A glutamate on one strand of the target offers both its side chain and its backbone to the starting binder, with methionines and an arginine nearby. The target is a DM13 domain-containing protein from Micrococcaceae, and the binder is a 125-residue nanobody. Every structure and every verdict on binding here comes from computation, not from experiment.

Target sequence: MSATMQGTFQSLADATTGTATLEVNESGAVLQLEDMSTGPGKDLRVMLSPGTLAARAGGELEVSSTKMIEIGPFRAGATQRFVMDSQMWTAMEEPVRSVLIYDYSAKNTRGAAALSDQK

Starting nanobody: QVQLVESGGGSVQAGGSLRLSCAASGRTSSISEMAWFRQAPGKERENVAVINFVFDRTYYAESVKGRFTISRDNAKNTVYLQMNSLKPEDTAVYYCAAIANGDFMTFSAEFYDYWGQGTQVTVSS

Computed backbone of the complex, before any changes:
Amino acid sequence: MSATMQGTFQSLADATTGTATLEVNESGAVLQLEDMSTGPGKDLRVMLSPGTLAARAGGELEVSSTKMIEIGPFRAGATQRFVMDSQMWTAMEEPVRSVLIYDYSAKNTRGAAALSDQK
Amino acid sequence: QVQLVESGGGSVQAGGSLRLSCAASGRTSSISEMAWFRQAPGKERENVAVINFVFDRTYYAESVKGRFTISRDNAKNTVYLQMNSLKPEDTAVYYCAAIANGDFMTFSAEFYDYWGQGTQVTVSS
């Protein structure tokens, strides 16, 4: 199986911009982040989540699940790639639906990209 | 509120085996993930193996995959690290660490809430 999913980051707890492309194959997956920016922080991590993005009644976006798997440290910039072997890629029992920039110090998600299939 | 105590460290010749234990006490029912980290002199602390109780999954650093096994006992208060085919490069202080009330899996030391005192493993050639 080979599939490509993409999404654009939406701001949640902090202004966050950029794009995510996730390519999945039988050996694992590769996540590519491009043109990423968020506020300053020390312990920012890139996470995969089964949650989707939904607006609340007040218009605030939130991720529909608290489950997530860390795949590596976040760095702002033009391009960052995360190669995941099958051990890491299959660590979550639910399908991956979003990529999060998680702030461990604040214990919140700065921004998230909902992933959709490329057809 | 969680205490971790490592045991089982020691000296062994290359090619040998050791089994580390990490006994947890206190609010152990809140533990969502446990891991082994190690730190060699002059180097940064690095993840060795993770066992996550929410996802029921394990993870191993590439340098130990196939040689080390993380597991837990029936009571779920003790986690083990079976270390086989030991190399001089495995010489380090090994630390047990735990996360309470997490709904995630992580490999990064900065996310771990509780730490043991460490146990020395020395592998001689």

Numbering runs sequentially along each chain and follows no antibody scheme. The glutamate is target E70. The nanobody's CDR3 runs alongside it, pairing backbone to backbone with target M68 and E70 and reaching on to R45 and Y104. CDR2 covers target K67 to I69 and a helix bearing Q87, M88 and A91. Each trial edits the incumbent, the best design so far, which at first is the starting nanobody.

Trial 1 is T106N, in CDR3, where the threonine hydrogen bonds to target E70. The variant is a much poorer predicted binder. It yields no reliable pose, so its contacts cannot be read. Asparagine can also donate a hydrogen bond, but that ability is evidently not enough, and the loss of threonine's small nonpolar surface may matter.

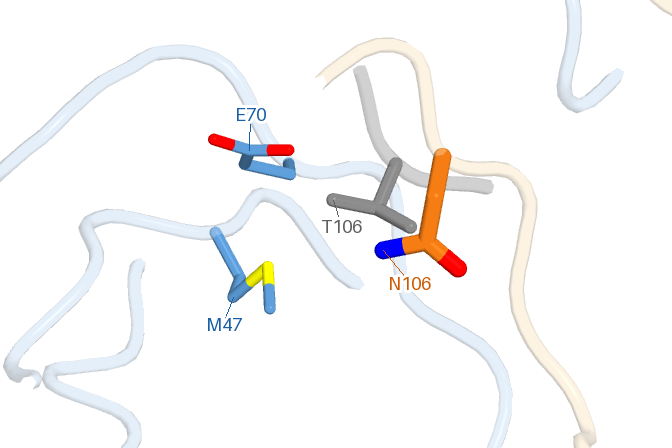
T106N is shown with target M47 and E70, the old side chain in gray, the new one in orange and target residues in blue. Only one of the repeated predictions is pictured each time, with dashes for its possible hydrogen bonds; the description keeps to bonds found in a majority of the models.

Trial 2, F55I, changes a CDR2 phenylalanine that rests against target K67, M68 and I69. The edit is predicted to impair binding severely, and the nanobody has no dependable placement. Isoleucine is hydrophobic too, but it is shorter and branched, and probably cannot cover this patch as a flat ring does.

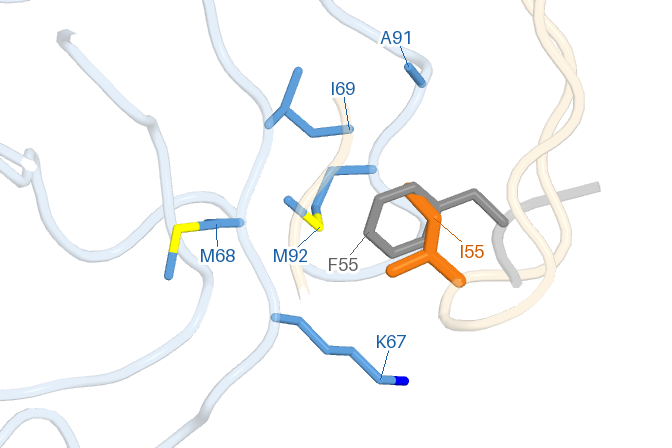
F55I is shown with target K67, M68, I69, A91 and M92.

In trial 3, S108V replaces a CDR3 serine that hydrogen bonds to target R45 and E70. The design ranks far worse, with no trustworthy model of the complex. Valine has no hydroxyl to offer either charged partner, and it likely pushes nonpolar bulk between them.

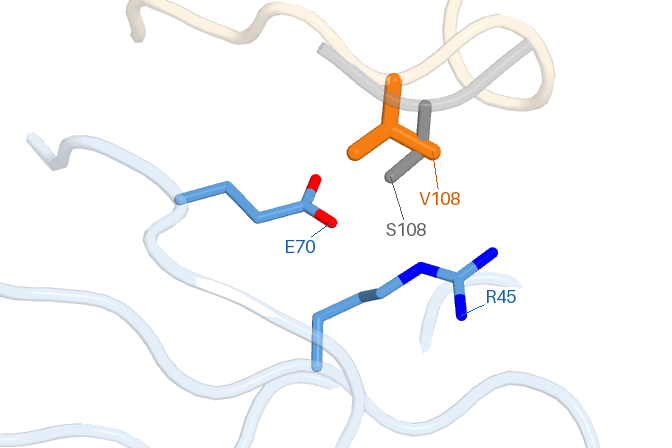
S108V is shown with target R45 and E70.

Trial 4 is E110Y. This CDR3 glutamate forms a salt bridge with target R45 but also lies near the like charge of target D43. The edit is predicted to destabilize the complex, and the pose becomes uncertain. Tyrosine removes the repulsion and the salt bridge together, which suggests that the attraction is worth more than the repulsion costs.

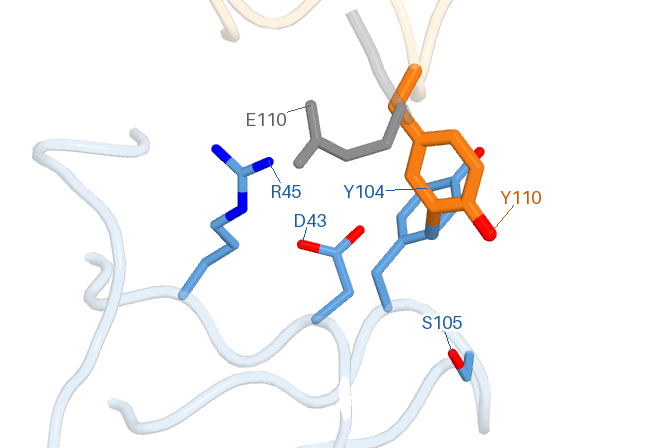
E110Y is shown with target D43, R45, Y104 and S105.

Trial 5 makes Y59N in CDR2, where the tyrosine lies against Q87 and M88 on the target helix. The result is a poorer predicted binder, whose position on the target is unresolved. A short amide probably cannot replace the broad surface that the ring presents to the helix.

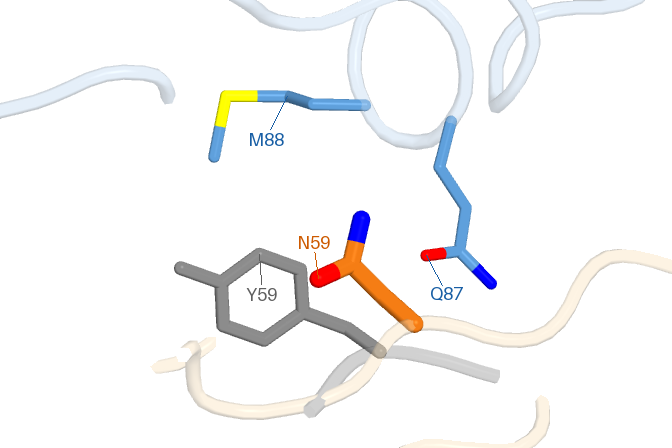
Y59N is shown with target Q87 and M88.

Trial 6, E110N, returns to the glutamate that pairs with target R45 near D43. This variant ranks worse than the incumbent and lacks a reliable pose. A small neutral side chain now falls short just as a large one does, pointing to the negative charge as the useful feature.

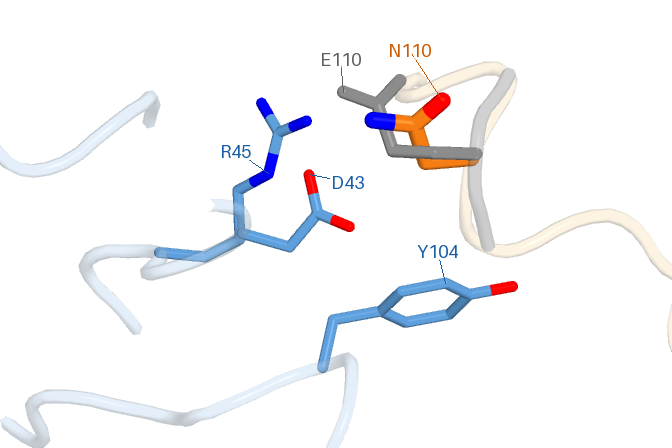
E110N is shown with target D43, R45 and Y104.

Trial 7 is F55W, at the phenylalanine covering target K67, M68 and I69. Predicted binding improves greatly, and this design becomes the incumbent. Tryptophan keeps those partners and extends to target A91 and M92. Nearby, binder R57 gives up its hydrogen bond to the target T90 backbone and forms a salt bridge with E93, while binder F107 gains contact with target I69. The larger ring seems to span the space between target strand and helix, which also fits the loss with the smaller isoleucine.

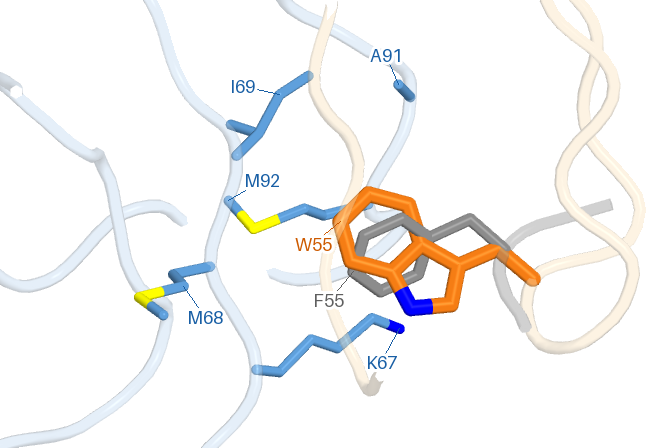
F55W is shown with target K67, M68, I69, A91 and M92.

Trial 8 makes F111L in CDR3. The phenylalanine touches target R45 and Y104, and its backbone hydrogen bonds to that tyrosine. The ranking is essentially unchanged, so the F55W design remains the incumbent. Leucine contacts target R45, E70 and Y104 without the backbone bond, and binder E110 settles against R45. Meanwhile binder M105 loses contact with target I69, and binder F107 loses its backbone bond to E70. The gains and losses may simply cancel.

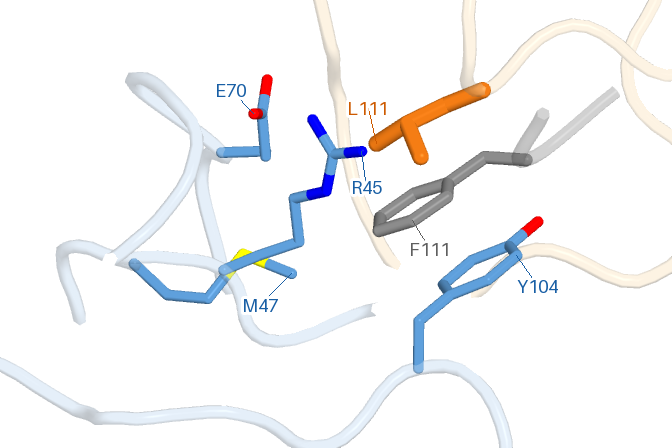
F111L is shown with target R45, M47, E70 and Y104.

In trial 9, M105I alters the CDR3 methionine whose backbone pairs with target M68 and E70 and whose side chain lies on I69. The edit is predicted to destabilize the complex sharply, and no credible pose emerges. Isoleucine usually suits extended backbones, so the difficulty may be local fit: it branches next to the main chain and has less reach than methionine.

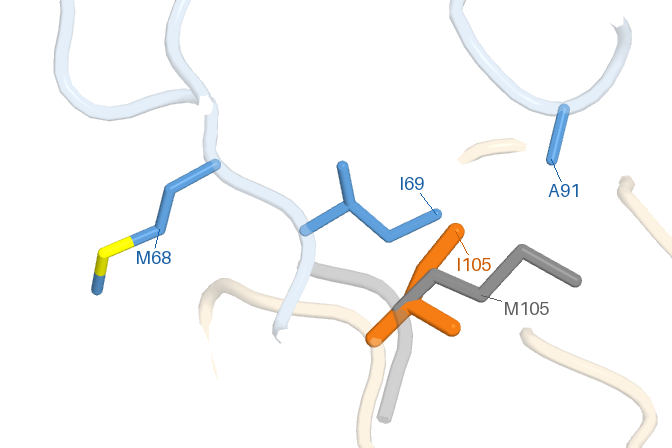
M105I is shown with target M68, I69 and A91.

Trial 10 is G102T, at a CDR3 glycine with no persistent target contact. The variant ranks worse. Threonine also stays clear of the target, although binder F104 gains contact with target M47. The contacts do not explain the loss; glycine may allow a loop shape that threonine resists.

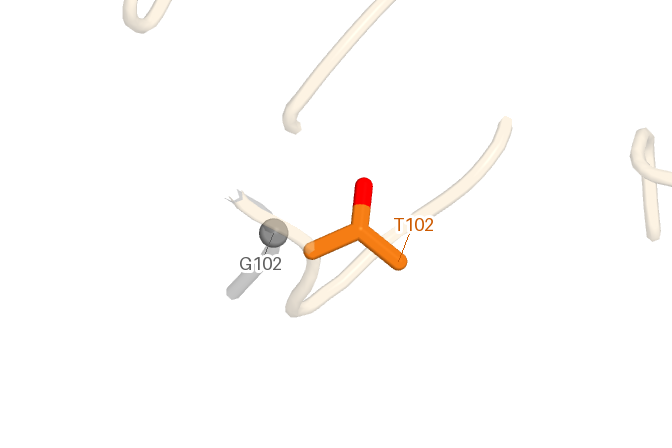
G102T is shown with no target residue close enough to be drawn.

Trial 11, T106M, revisits the threonine that hydrogen bonds to target E70. The design is a better predicted binder and takes over as the incumbent, carrying F55W/T106M. Methionine gives up the hydrogen bond and lies against target M47, while framework K65 of the binder gains contact with target Q87. Together with the asparagine result, this suggests that nonpolar contact is more useful here than a polar side chain aimed at E70.

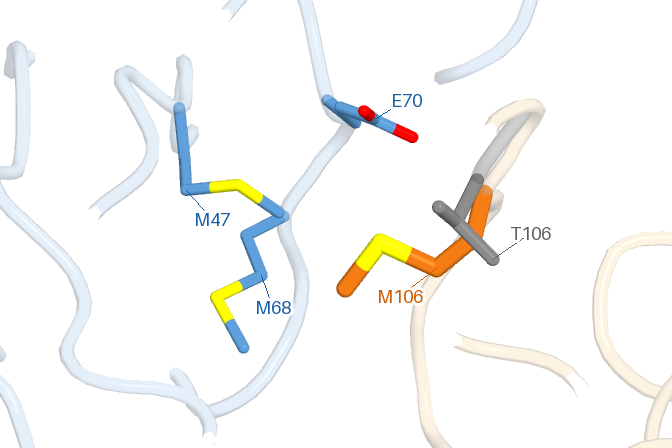
T106M is shown with target M47, M68 and E70.

Trial 12 applies F111L to this incumbent, in which the phenylalanine touches target R45, E70 and Y104 and hydrogen bonds to Y104 through its backbone. The edit is predicted to improve binding, making F55W/T106M/F111L the incumbent. Leucine keeps all these contacts, so they alone do not explain the gain. The only sequence difference from trial 8 is T106M, and the smaller leucine may fit better alongside that methionine. An edit that is neutral in one background can help in another.

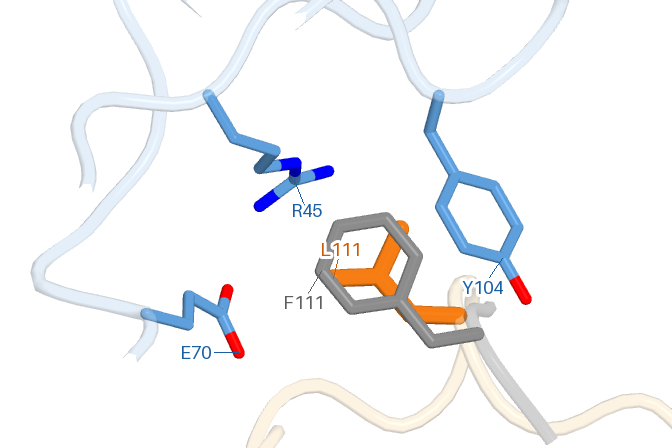
F111L is shown with target R45, E70 and Y104.

Trial 13 is L111Y, replacing the leucine that sits against target R45, E70 and Y104. The design ranks far below the incumbent. Tyrosine still touches R45 and E70 but loses both the packing and the backbone bond with target Y104. Binder D113 also loses its hydrogen bond to that residue, and binder E110 no longer packs against R45. Since phenylalanine is tolerated here, the added hydroxyl may be more than the space can accommodate.

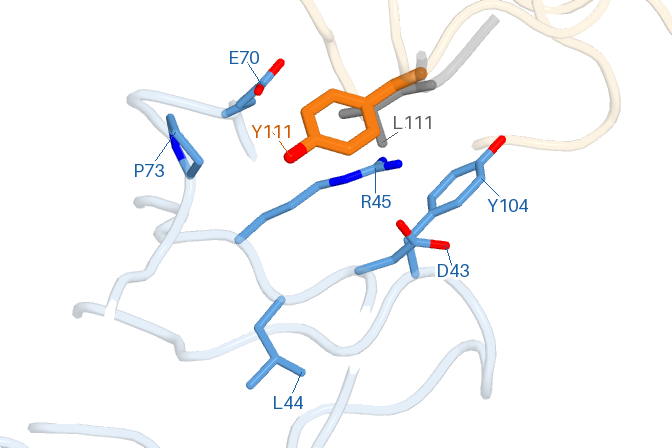
L111Y is shown with target D43, L44, R45, E70, P73 and Y104.

Trial 14 makes M105F, at the methionine that pairs with the backbone of target M68 and E70 and touches I69. The edit is predicted to impair binding. Phenylalanine preserves those interactions and reaches target A91, and binder F104 picks up target Y102. However, binder D103 loses its hydrogen bond to the target K67 backbone, and binder D113 loses its bond to target Y104. The rigid ring may shift the loop. With isoleucine also ranking worse, this position appears to prefer a slender, flexible chain.

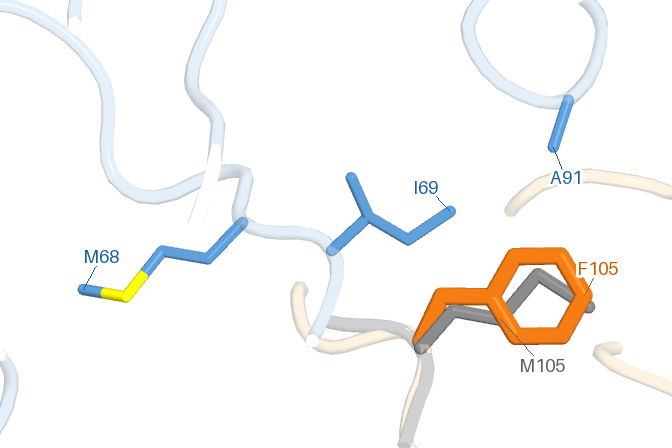
M105F is shown with target M68, I69 and A91.

Trial 15 is M106W, where the incumbent's methionine now contacts target M47, E70 and Y104. The variant is a far poorer predicted binder. Tryptophan keeps those partners and adds target Y102, which binder F104 also touches, but binder D103 loses its bond to the target K67 backbone. The bulky ring probably displaces CDR3, so wider contact does not mean a better fit.

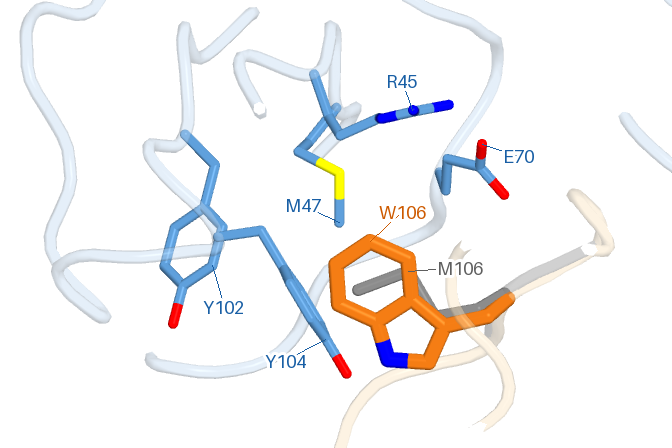
M106W is shown with target R45, M47, E70, Y102 and Y104.

The best design overall is F55W/T106M/F111L. It ranks far better than the starting nanobody, and its interface is predicted with confidence.

Final nanobody: QVQLVESGGGSVQAGGSLRLSCAASGRTSSISEMAWFRQAPGKERENVAVINFVWDRTYYAESVKGRFTISRDNAKNTVYLQMNSLKPEDTAVYYCAAIANGDFMMFSAELYDYWGQGTQVTVSS

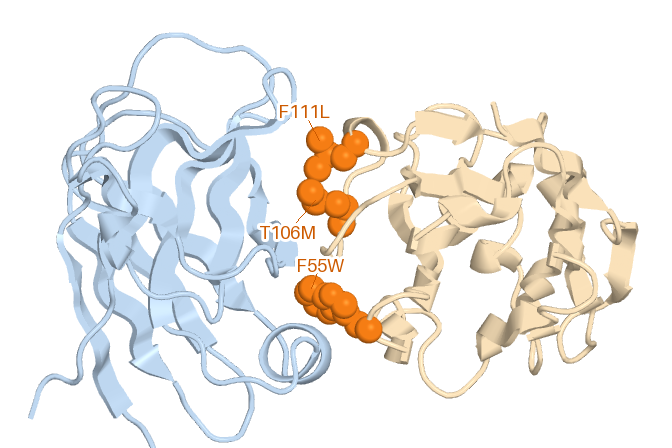
The whole final complex is shown with the target in pale blue, the binder in pale orange and the side chains that differ from the start as orange spheres.

Against this target, the predictions favor a CDR3 that pairs with the backbone of target M68 and E70, flanked by flexible, medium-sized hydrophobic side chains. These are methionine at binder 105 over target I69, methionine at 106 against target M47 and, with that methionine present, leucine at 111 against target R45, E70 and Y104. In CDR2 they favor aromatics: tryptophan at 55, reaching from target K67 to M92, and tyrosine at 59 on the helix. Among the residues tried, the charged part of the site is best met by serine at binder 108, bonding to target R45 and E70, and glutamate at 110, pairing with R45.

The predictions disfavor shrinking the CDR2 rings, removing the hydroxyl at binder 108 or the charge at 110, and replacing glycine 102 with threonine. They also count against isoleucine or phenylalanine at 105, asparagine or tryptophan at 106, and tyrosine at 111. A larger ring pays off at binder 55, whereas along CDR3 the models favor side chains that fit without disturbing the loop's hydrogen bonds.